User: The target is a four helix bundle protein from Chryseobacterium.

Target sequence: MRDYKKYDTWKIAHELVKEIYTISENFPKSELFGLASQIRRAAVSIPTNIAEGCGRFTDKEFARFLDISIGSTNETEYLLLLSCDLGFTSKDKIADLNATLNLTRQKLIQLRKKLLNNN

Starting binder sequence: DEEEEEEAEEAGLNEEELEELEAELEEAIAKVLAKLAELGNDIDADFDENMKALREHKKLRKRLSRVRDRLAAYRQ

Here is the predicted structure of the unmutated complex.
Amino acid sequence: MRDYKKYDTWKIAHELVKEIYTISENFPKSELFGLASQIRRAAVSIPTNIAEGCGRFTDKEFARFLDISIGSTNETEYLLLLSCDLGFTSKDKIADLNATLNLTRQKLIQLRKKLLNNN
Amino acid sequence: DEEEEEEAEEAGLNEEELEELEAELEEAIAKVLAKLAELGNDIDADFDENMKALREHKKLRKRLSRVRDRLAAYRQ
Repeated sequence: MRDYKKYDTWKIAHELVKEIYTISENFPKSELFGLASQIRRAAVSIPTNIAEGCGRFTDKEFARFLDISIGSTNETEYLLLLSCDLGFTSKDKIADLNATLNLTRQKLIQLRKKLLNNN
Repeated sequence: DEEEEEEAEEAGLNEEELEELEAELEEAIAKVLAKLAELGNDIDADFDENMKALREHKKLRKRLSRVRDRLAAYRQ
């Protein structure tokens, strides 16, 4: 069985999640169960699906979970954009987080390609 | 403290010098983003290399934000 903790994309995604919790703490309290909850869920889904995929026995099943993680990176990216447009965070903060998010997404895409090309 | 030294330098710059620094920072950010794209295509890249590039990007963004704030003050 694969160890999800050894994948760099998981390590980077885990750090991203901690940063998302930090910035969403500064969202208005009225958004605790709104946007803050939604962005946390989307961000947590990224490393969670990597870990779930590591529990699968085939590369194709693993790649399916990586697809879910990749989709969650797009959702997180949108929710960061929305947070900035609504004034809950700054453009510089989302540019910083987007660099981390893009690195995560690219590594997920490359891992997925590697898994599917091995077949 | 490197951040305090950067802030002291920025406080001593005129508008033209701040505009030059802004352009230098934008170029440096573009280079780090290109490095991050390269790292993203390298599944075997060392974790420390990934984190170093991310930290450099964060540092440059913080400095650019300060420089832009100072420029905005000149333009009011």

Every structure and binding effect here is a computed prediction, not a measurement.

The first step is N41->H + N50->W + H57->I + R61->W in the binder. What happens?

Reply: N41, on helix 2, grazes target Q106 and Q110. On helix 3, N50 rests against target I12 and L103, H57 against A99, and R61 against A95. Together the replacements are predicted to destabilize the complex severely, and no reliable pose emerges. Tryptophan may be too bulky at position 50, but any of the four could contribute. The starting design remains the running best.

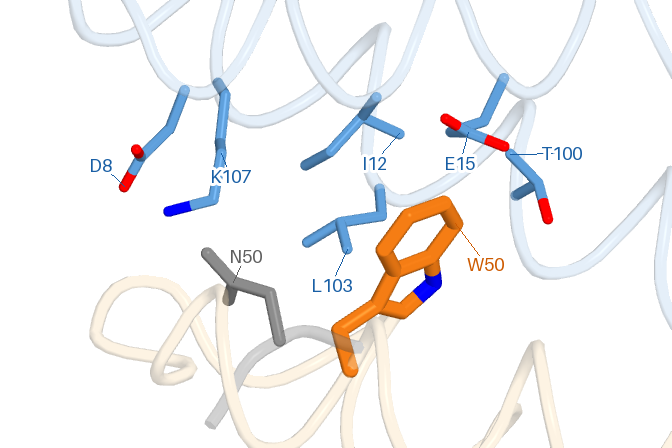
N50->W near target I12, L103 and K107, with the old side chain gray, the new one orange and target residues blue. The close-ups each come from a single predicted structure, whose polar contacts are dashed; a bond that most other predictions lack is treated as absent in the text.

User: What about L33->M + L54->Y + K58->E?

Reply: L33, on helix 2, brushes target A99. On helix 3, L54 sits against target A99, T100 and L103, while K58 forms salt bridges with target E19 and D96. Predicted binding is greatly reduced, leaving the binder's placement uncertain. Glutamate probably repels those acids, and tyrosine may not fit the leucine's space.

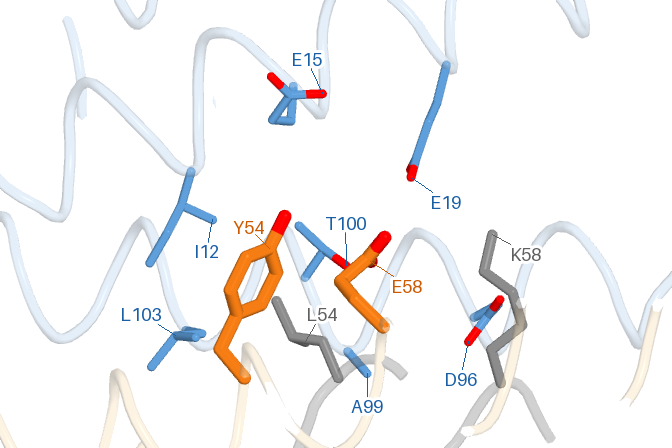
L54->Y + K58->E beside target E19, D96, A99, T100 and L103.

User: How does L39->E + F47->D + K58->H fare?

Reply: L39, on helix 2, makes a backbone hydrogen bond with target K107. F47, on helix 3, lies against target D8, K11 and I12, and K58 pairs with the target's acids. This is a much poorer predicted binder, without a dependable pose. Plausibly, aspartate sacrifices ring packing and repels target D8, while mostly neutral histidine replaces lysine's charge poorly.

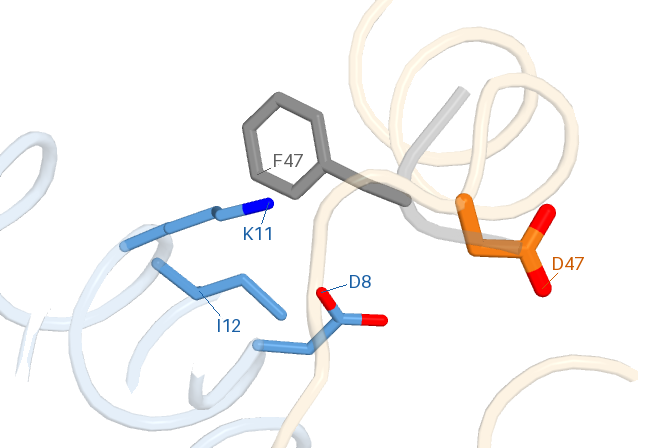
F47->D laid onto the earlier pose, near target D8, K11 and I12.

User: And A45->V alone?

Reply: A45, in the loop between helices 2 and 3, lightly contacts target D8 and K107. Predicted binding is essentially unchanged. Valine keeps those light contacts, suggesting its added bulk buries little. Binder F47 trades packing for a backbone hydrogen bond with target D8, and binder K58 loses its salt bridge to E19. The replacement is not kept.

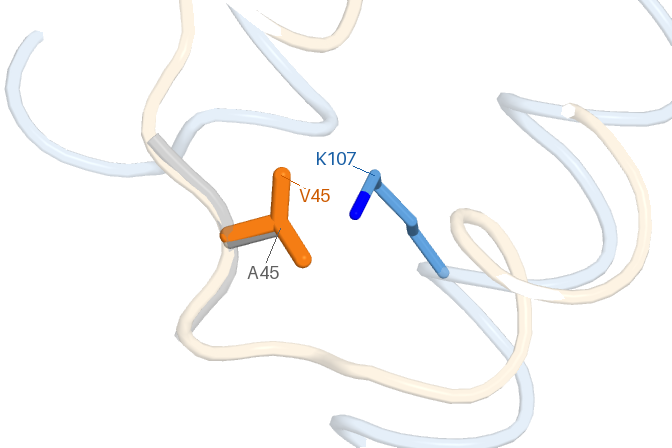
A45->V next to target K107.

User: What does F47->T + N50->Q + L54->S do?

Reply: These residues line one face of helix 3, covering the target from D8, K11 and I12 across to A99, T100 and L103. The set is predicted to destabilize the complex strongly, and no trustworthy pose results. Small polar side chains at 47 and 54 probably give up too much hydrophobic contact, though glutamine's part cannot be separated.

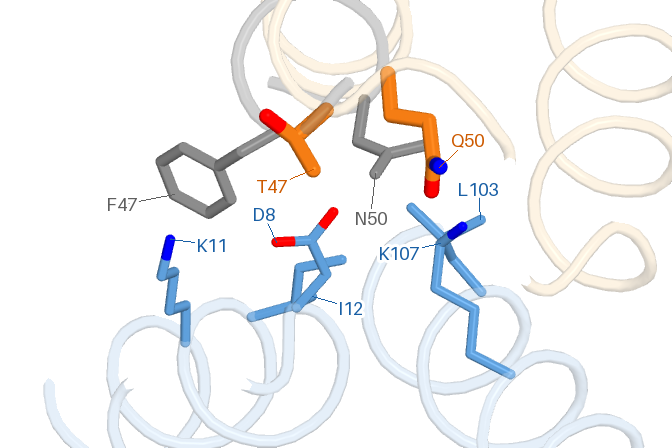
F47->T + N50->Q laid onto the earlier pose, near target K11, I12 and L103.

User: What comes of L36->K?

Reply: L36, on helix 2, only skims target A99 and L103. Predicted binding is sharply reduced, and the binder cannot be placed reliably. The likely cause is a charge introduced beside a nonpolar patch, although the leucine may also support the binder's own fold.

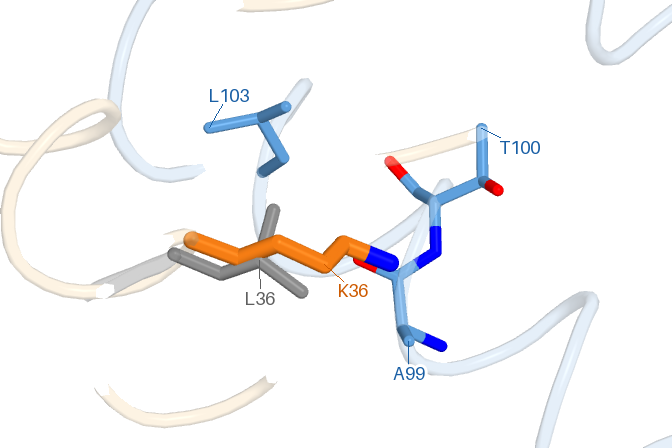
L36->K near target A99, T100 and L103.

User: How about N50->S?

Reply: N50 presses against target I12 and L103. The replacement is predicted to stabilize the complex, and this design becomes the running best. Serine makes only faint contact with target L103 and K107, and binder K58 now lies near the like charge of target K93. No new attraction explains the gain; perhaps a smaller side chain relieves crowding or avoids burying an amide against hydrophobic residues.

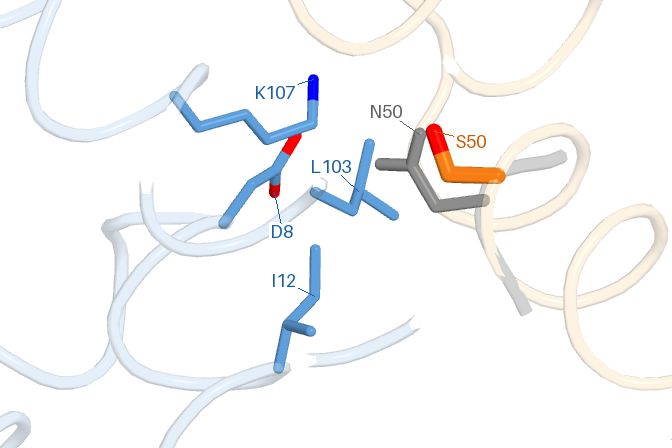
N50->S among target D8, I12, L103 and K107.

User: What happens with D1->S + F47->Y + R61->Q?

Reply: D1, at the binder's tip, has no lasting target contact. F47 covers target D8, K11 and I12, and R61 leans on target A95. Predicted binding is improved, so all three carry forward.

Y47 and Q61 keep the same partners, and S1 stays free. Binder N41 gains a hydrogen bond to target Q110, S65 switches from hydrogen bonding to packing with target D92, and K58 loses its salt bridge to target D96. Tyrosine's hydroxyl may suit that partly charged patch, but no single replacement can take the credit.

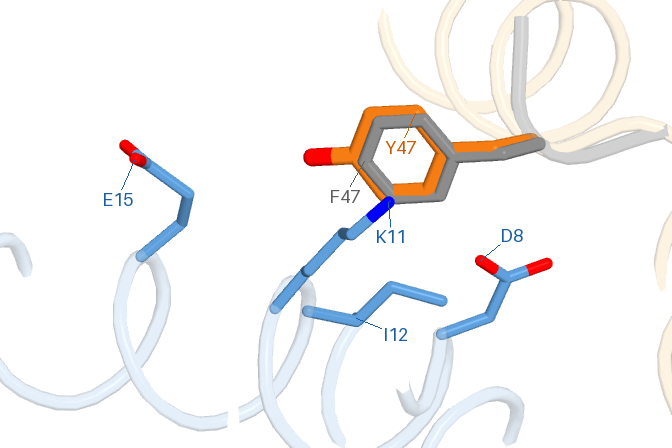
F47->Y against target D8, K11, I12 and E15.

User: And A23->V + H57->N + S65->G + D69->R?

Reply: A23 on helix 2 and D69 on helix 3 lack steady target contacts. H57 rests on target A99, and S65, also on helix 3, on target D92. The result is a better predicted binder and the new running best.

R69 forms a salt bridge with target D92, which G65 only grazes. N57 brushes target A95, D96 and A99, and V23 stays clear. Binder K58 regains its bridge to target D96, while N41 loses its bond to target Q110. Better charge pairing is a plausible reason, though the effects are not isolated.

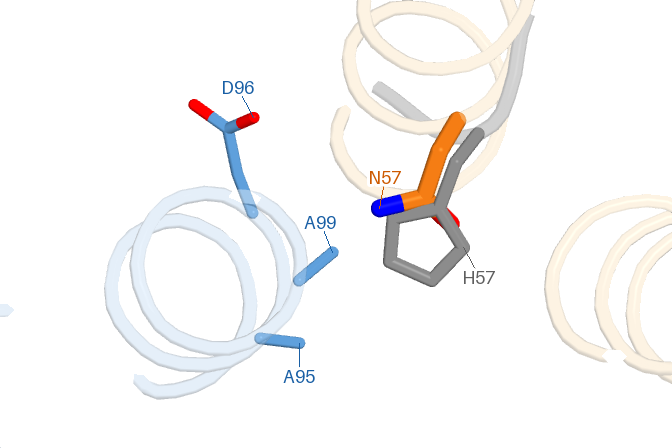
H57->N beside target A95, D96 and A99.

User: What does K58->R change?

Reply: K58 bridges to target E19 and D96 and packs against the latter, with target K93 nearby. Predicted binding stays about the same. Arginine reproduces these contacts, suggesting that either long, positive side chain serves. The running best keeps lysine.

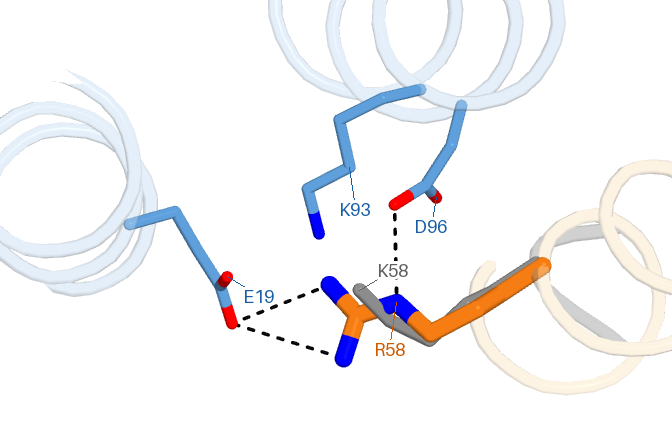
K58->R with target E19, K93 and D96.

User: How does L39->F + S50->R + R69->Q turn out?

Reply: L39 has its backbone bond to target K107, S50 skims target L103 and K107, and R69 pairs with target D92. The variant is a far poorer predicted binder, with no credible pose. Arginine probably overfills position 50 and brings positive charge toward target K107, while glutamine at 69 cannot form a salt bridge.

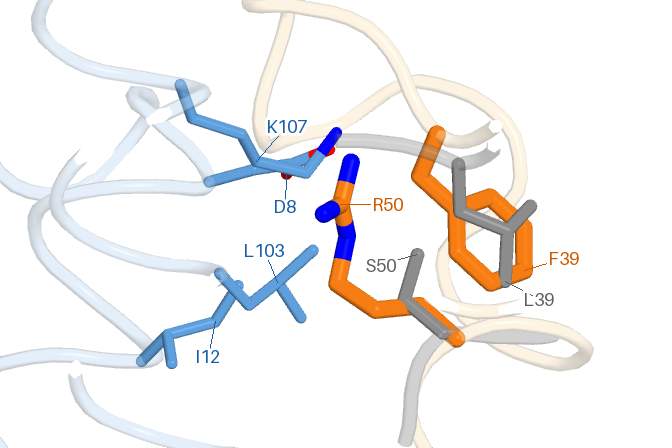
S50->R + L39->F laid onto the earlier pose, near target I12, L103 and K107.

User: What about S50->R + L54->Q + K58->F?

Reply: S50 lies near target L103 and K107, L54 covers target A99, T100 and L103, and K58 engages target E19 and D96. Predicted binding is heavily reduced, and the binder is modelled on a different surface.

There, R50 hydrogen bonds to target N74, forms a salt bridge with E77 and lies against the like-charged R105. Q54 meets target N74, E75 and Y78, and F58 meets target Y78 and L82. The move probably reflects lost shape and charge matching at the original site.

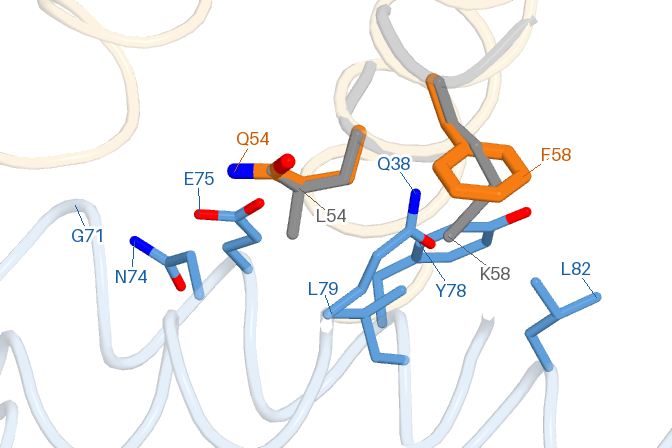
L54->Q + K58->F near target N74, E75, Y78 and L82, with the old binder laid onto the new pose.

User: What follows from L36->A + L39->N + L54->A + R69->M?

Reply: L36 and L54 face the patch around target A99 and L103, L39 bonds to target K107, and R69 to target D92. These replacements are predicted to destabilize the complex greatly.

The pose shifts: A54 hardly reaches its patch, M69 leaves the target, and A36 takes over the backbone bond to K107, which N39 merely brushes. Binder L33 settles on target L103, and A37 on target Q106 and Q110. However, binder I43, K58 and Q61 lose their respective interactions with target Q110, E19 and A95. The new helix 2 contacts apparently cannot repay the lost leucine packing and charge pairing.

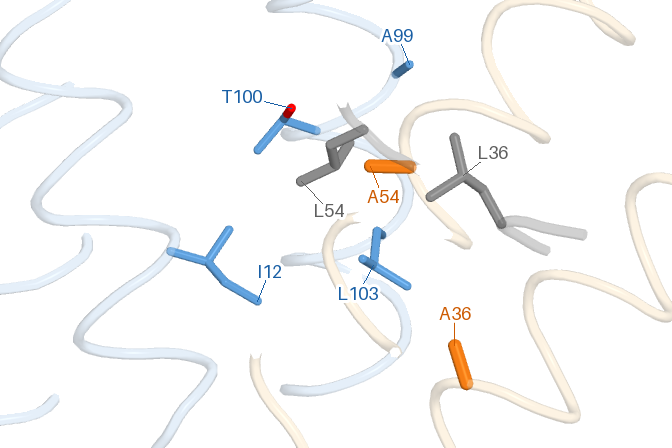
L54->A + L36->A near target I12, A99, T100 and L103.

User: And N41->S + D42->E + K58->E?

Reply: N41 grazes target Q106 and Q110, loop residue D42 grazes target K107, and K58 bridges to target E19 and D96. Predicted binding is much reduced. S41 and E42 keep the same light contacts, whereas E58 loses the salt bridges and sits against the negatively charged D96. The charge reversal is the likeliest cause, though it is not tested alone.

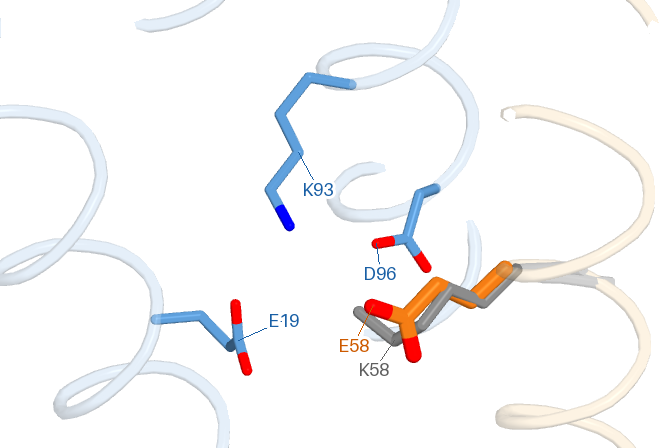
K58->E beside target E19, K93 and D96.

User: What is the effect of E20->A?

Reply: E20, on helix 2, makes no persistent contact with the target. Predicted binding is effectively unchanged. Alanine makes none either, so the position probably matters little to the interface. The running best retains glutamate.

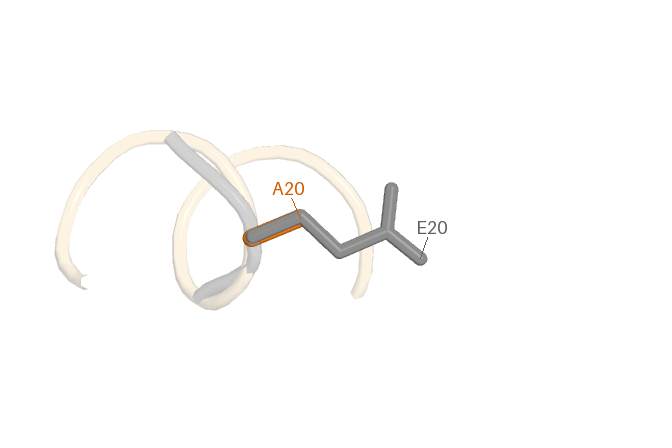
E20->A, with no target residue close enough to draw.

User: How does N57->Y do?

Reply: N57 lightly touches target A95, D96 and A99. The replacement gives a much poorer predicted binder. Tyrosine packs against target A95 and A99, but binder K58 loses its salt bridge to D96, and binder Q61 comes off A95. The ring seems to gain its contacts at its neighbours' expense.

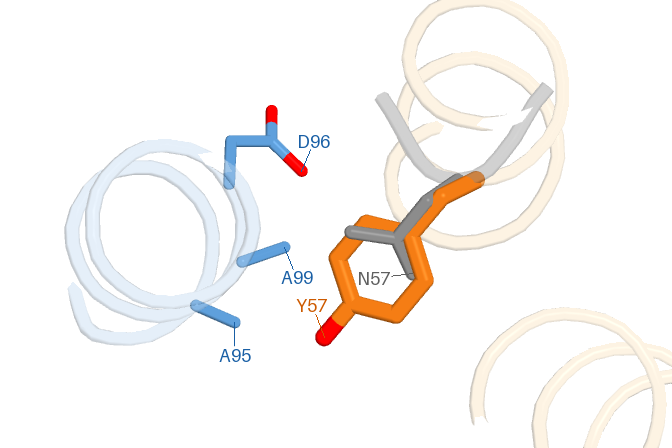
N57->Y next to target A95, D96 and A99.

User: What about G40->D?

Reply: G40, on helix 2, makes glancing contact with target L103, Q106, K107 and Q110. Aspartate is predicted to destabilize the complex severely, and no pose is well supported. Glycine probably allows a close approach that leaves no room for aspartate, despite the target's lysine nearby.

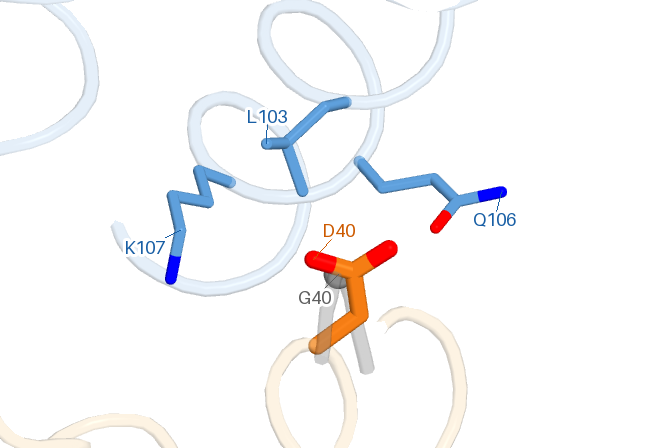
G40->D facing target L103, Q106 and K107.

User: What happens with I43->V + K62->F + G65->Q?

Reply: Loop residue I43 rests on target Q110, while K62 and G65 on helix 3 skim target D92. Predicted binding is reduced, so the running best stands.

V43 moves to target L111, F62 packs against target D92 and K93, and Q65 against D92. Binder N41 recovers its hydrogen bond to target Q110, but K58 and R69 lose their salt bridges. Added bulk around target D92 may disturb that charge pairing.

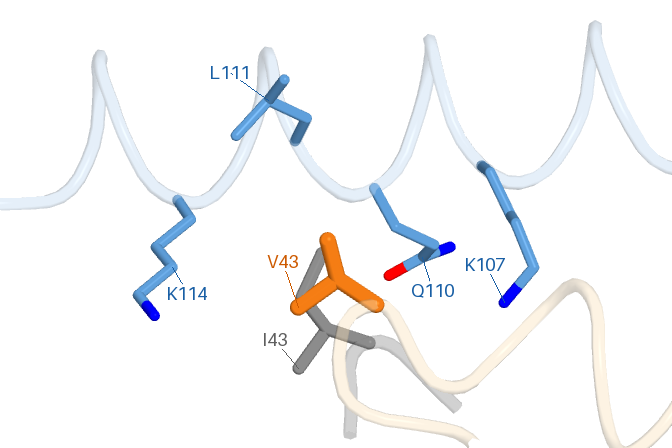
I43->V among target K107, Q110, L111 and K114.

User: Which design is best overall?

Reply: The design from step nine, a far better predicted binder than the start, with a confidently modelled interface. It carries D1->S + A23->V + F47->Y + N50->S + H57->N + R61->Q + S65->G + D69->R.

Its sequence is: SEEEEEEAEEAGLNEEELEELEVELEEAIAKVLAKLAELGNDIDADYDESMKALRENKKLQKRLGRVRRRLAAYRQ

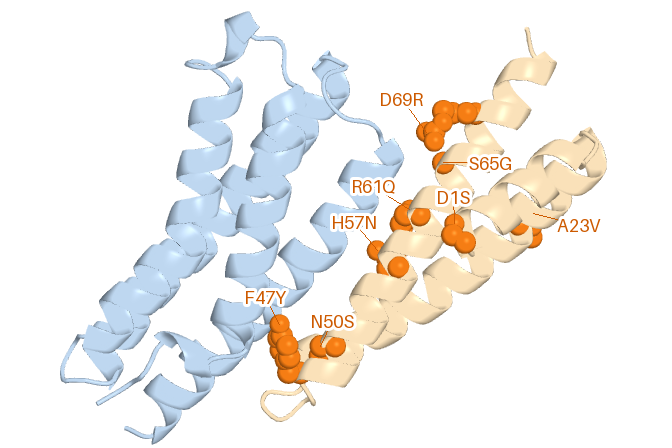
The whole final complex, with the target pale blue, the binder pale orange and side chains that differ from the start as orange spheres.

User: What does this target want from a binder?

Reply: The predictions favor a helix combining hydrophobic packing with positive charge. That means an aromatic ring at binder position 47 against target D8, K11 and I12, and leucine at 54 against target A99, T100 and L103. Lysine or arginine at 58 meets target E19 and D96, and arginine at 69 reaches target D92. Binder L39, I43 and Q61 add contacts with target K107, Q110 and A95, respectively. Several of these preferences are inferred from combined replacements.

Lightly touching positions matter too: the predictions favor leucine at 36, glycine at 40, serine at 50 and asparagine over tyrosine at 57. They argue against charge at 36 or 40, bulk at 50, small or polar substitutes for the packing at 47 and 54, an acid at 58, and extra packing that costs the salt bridges.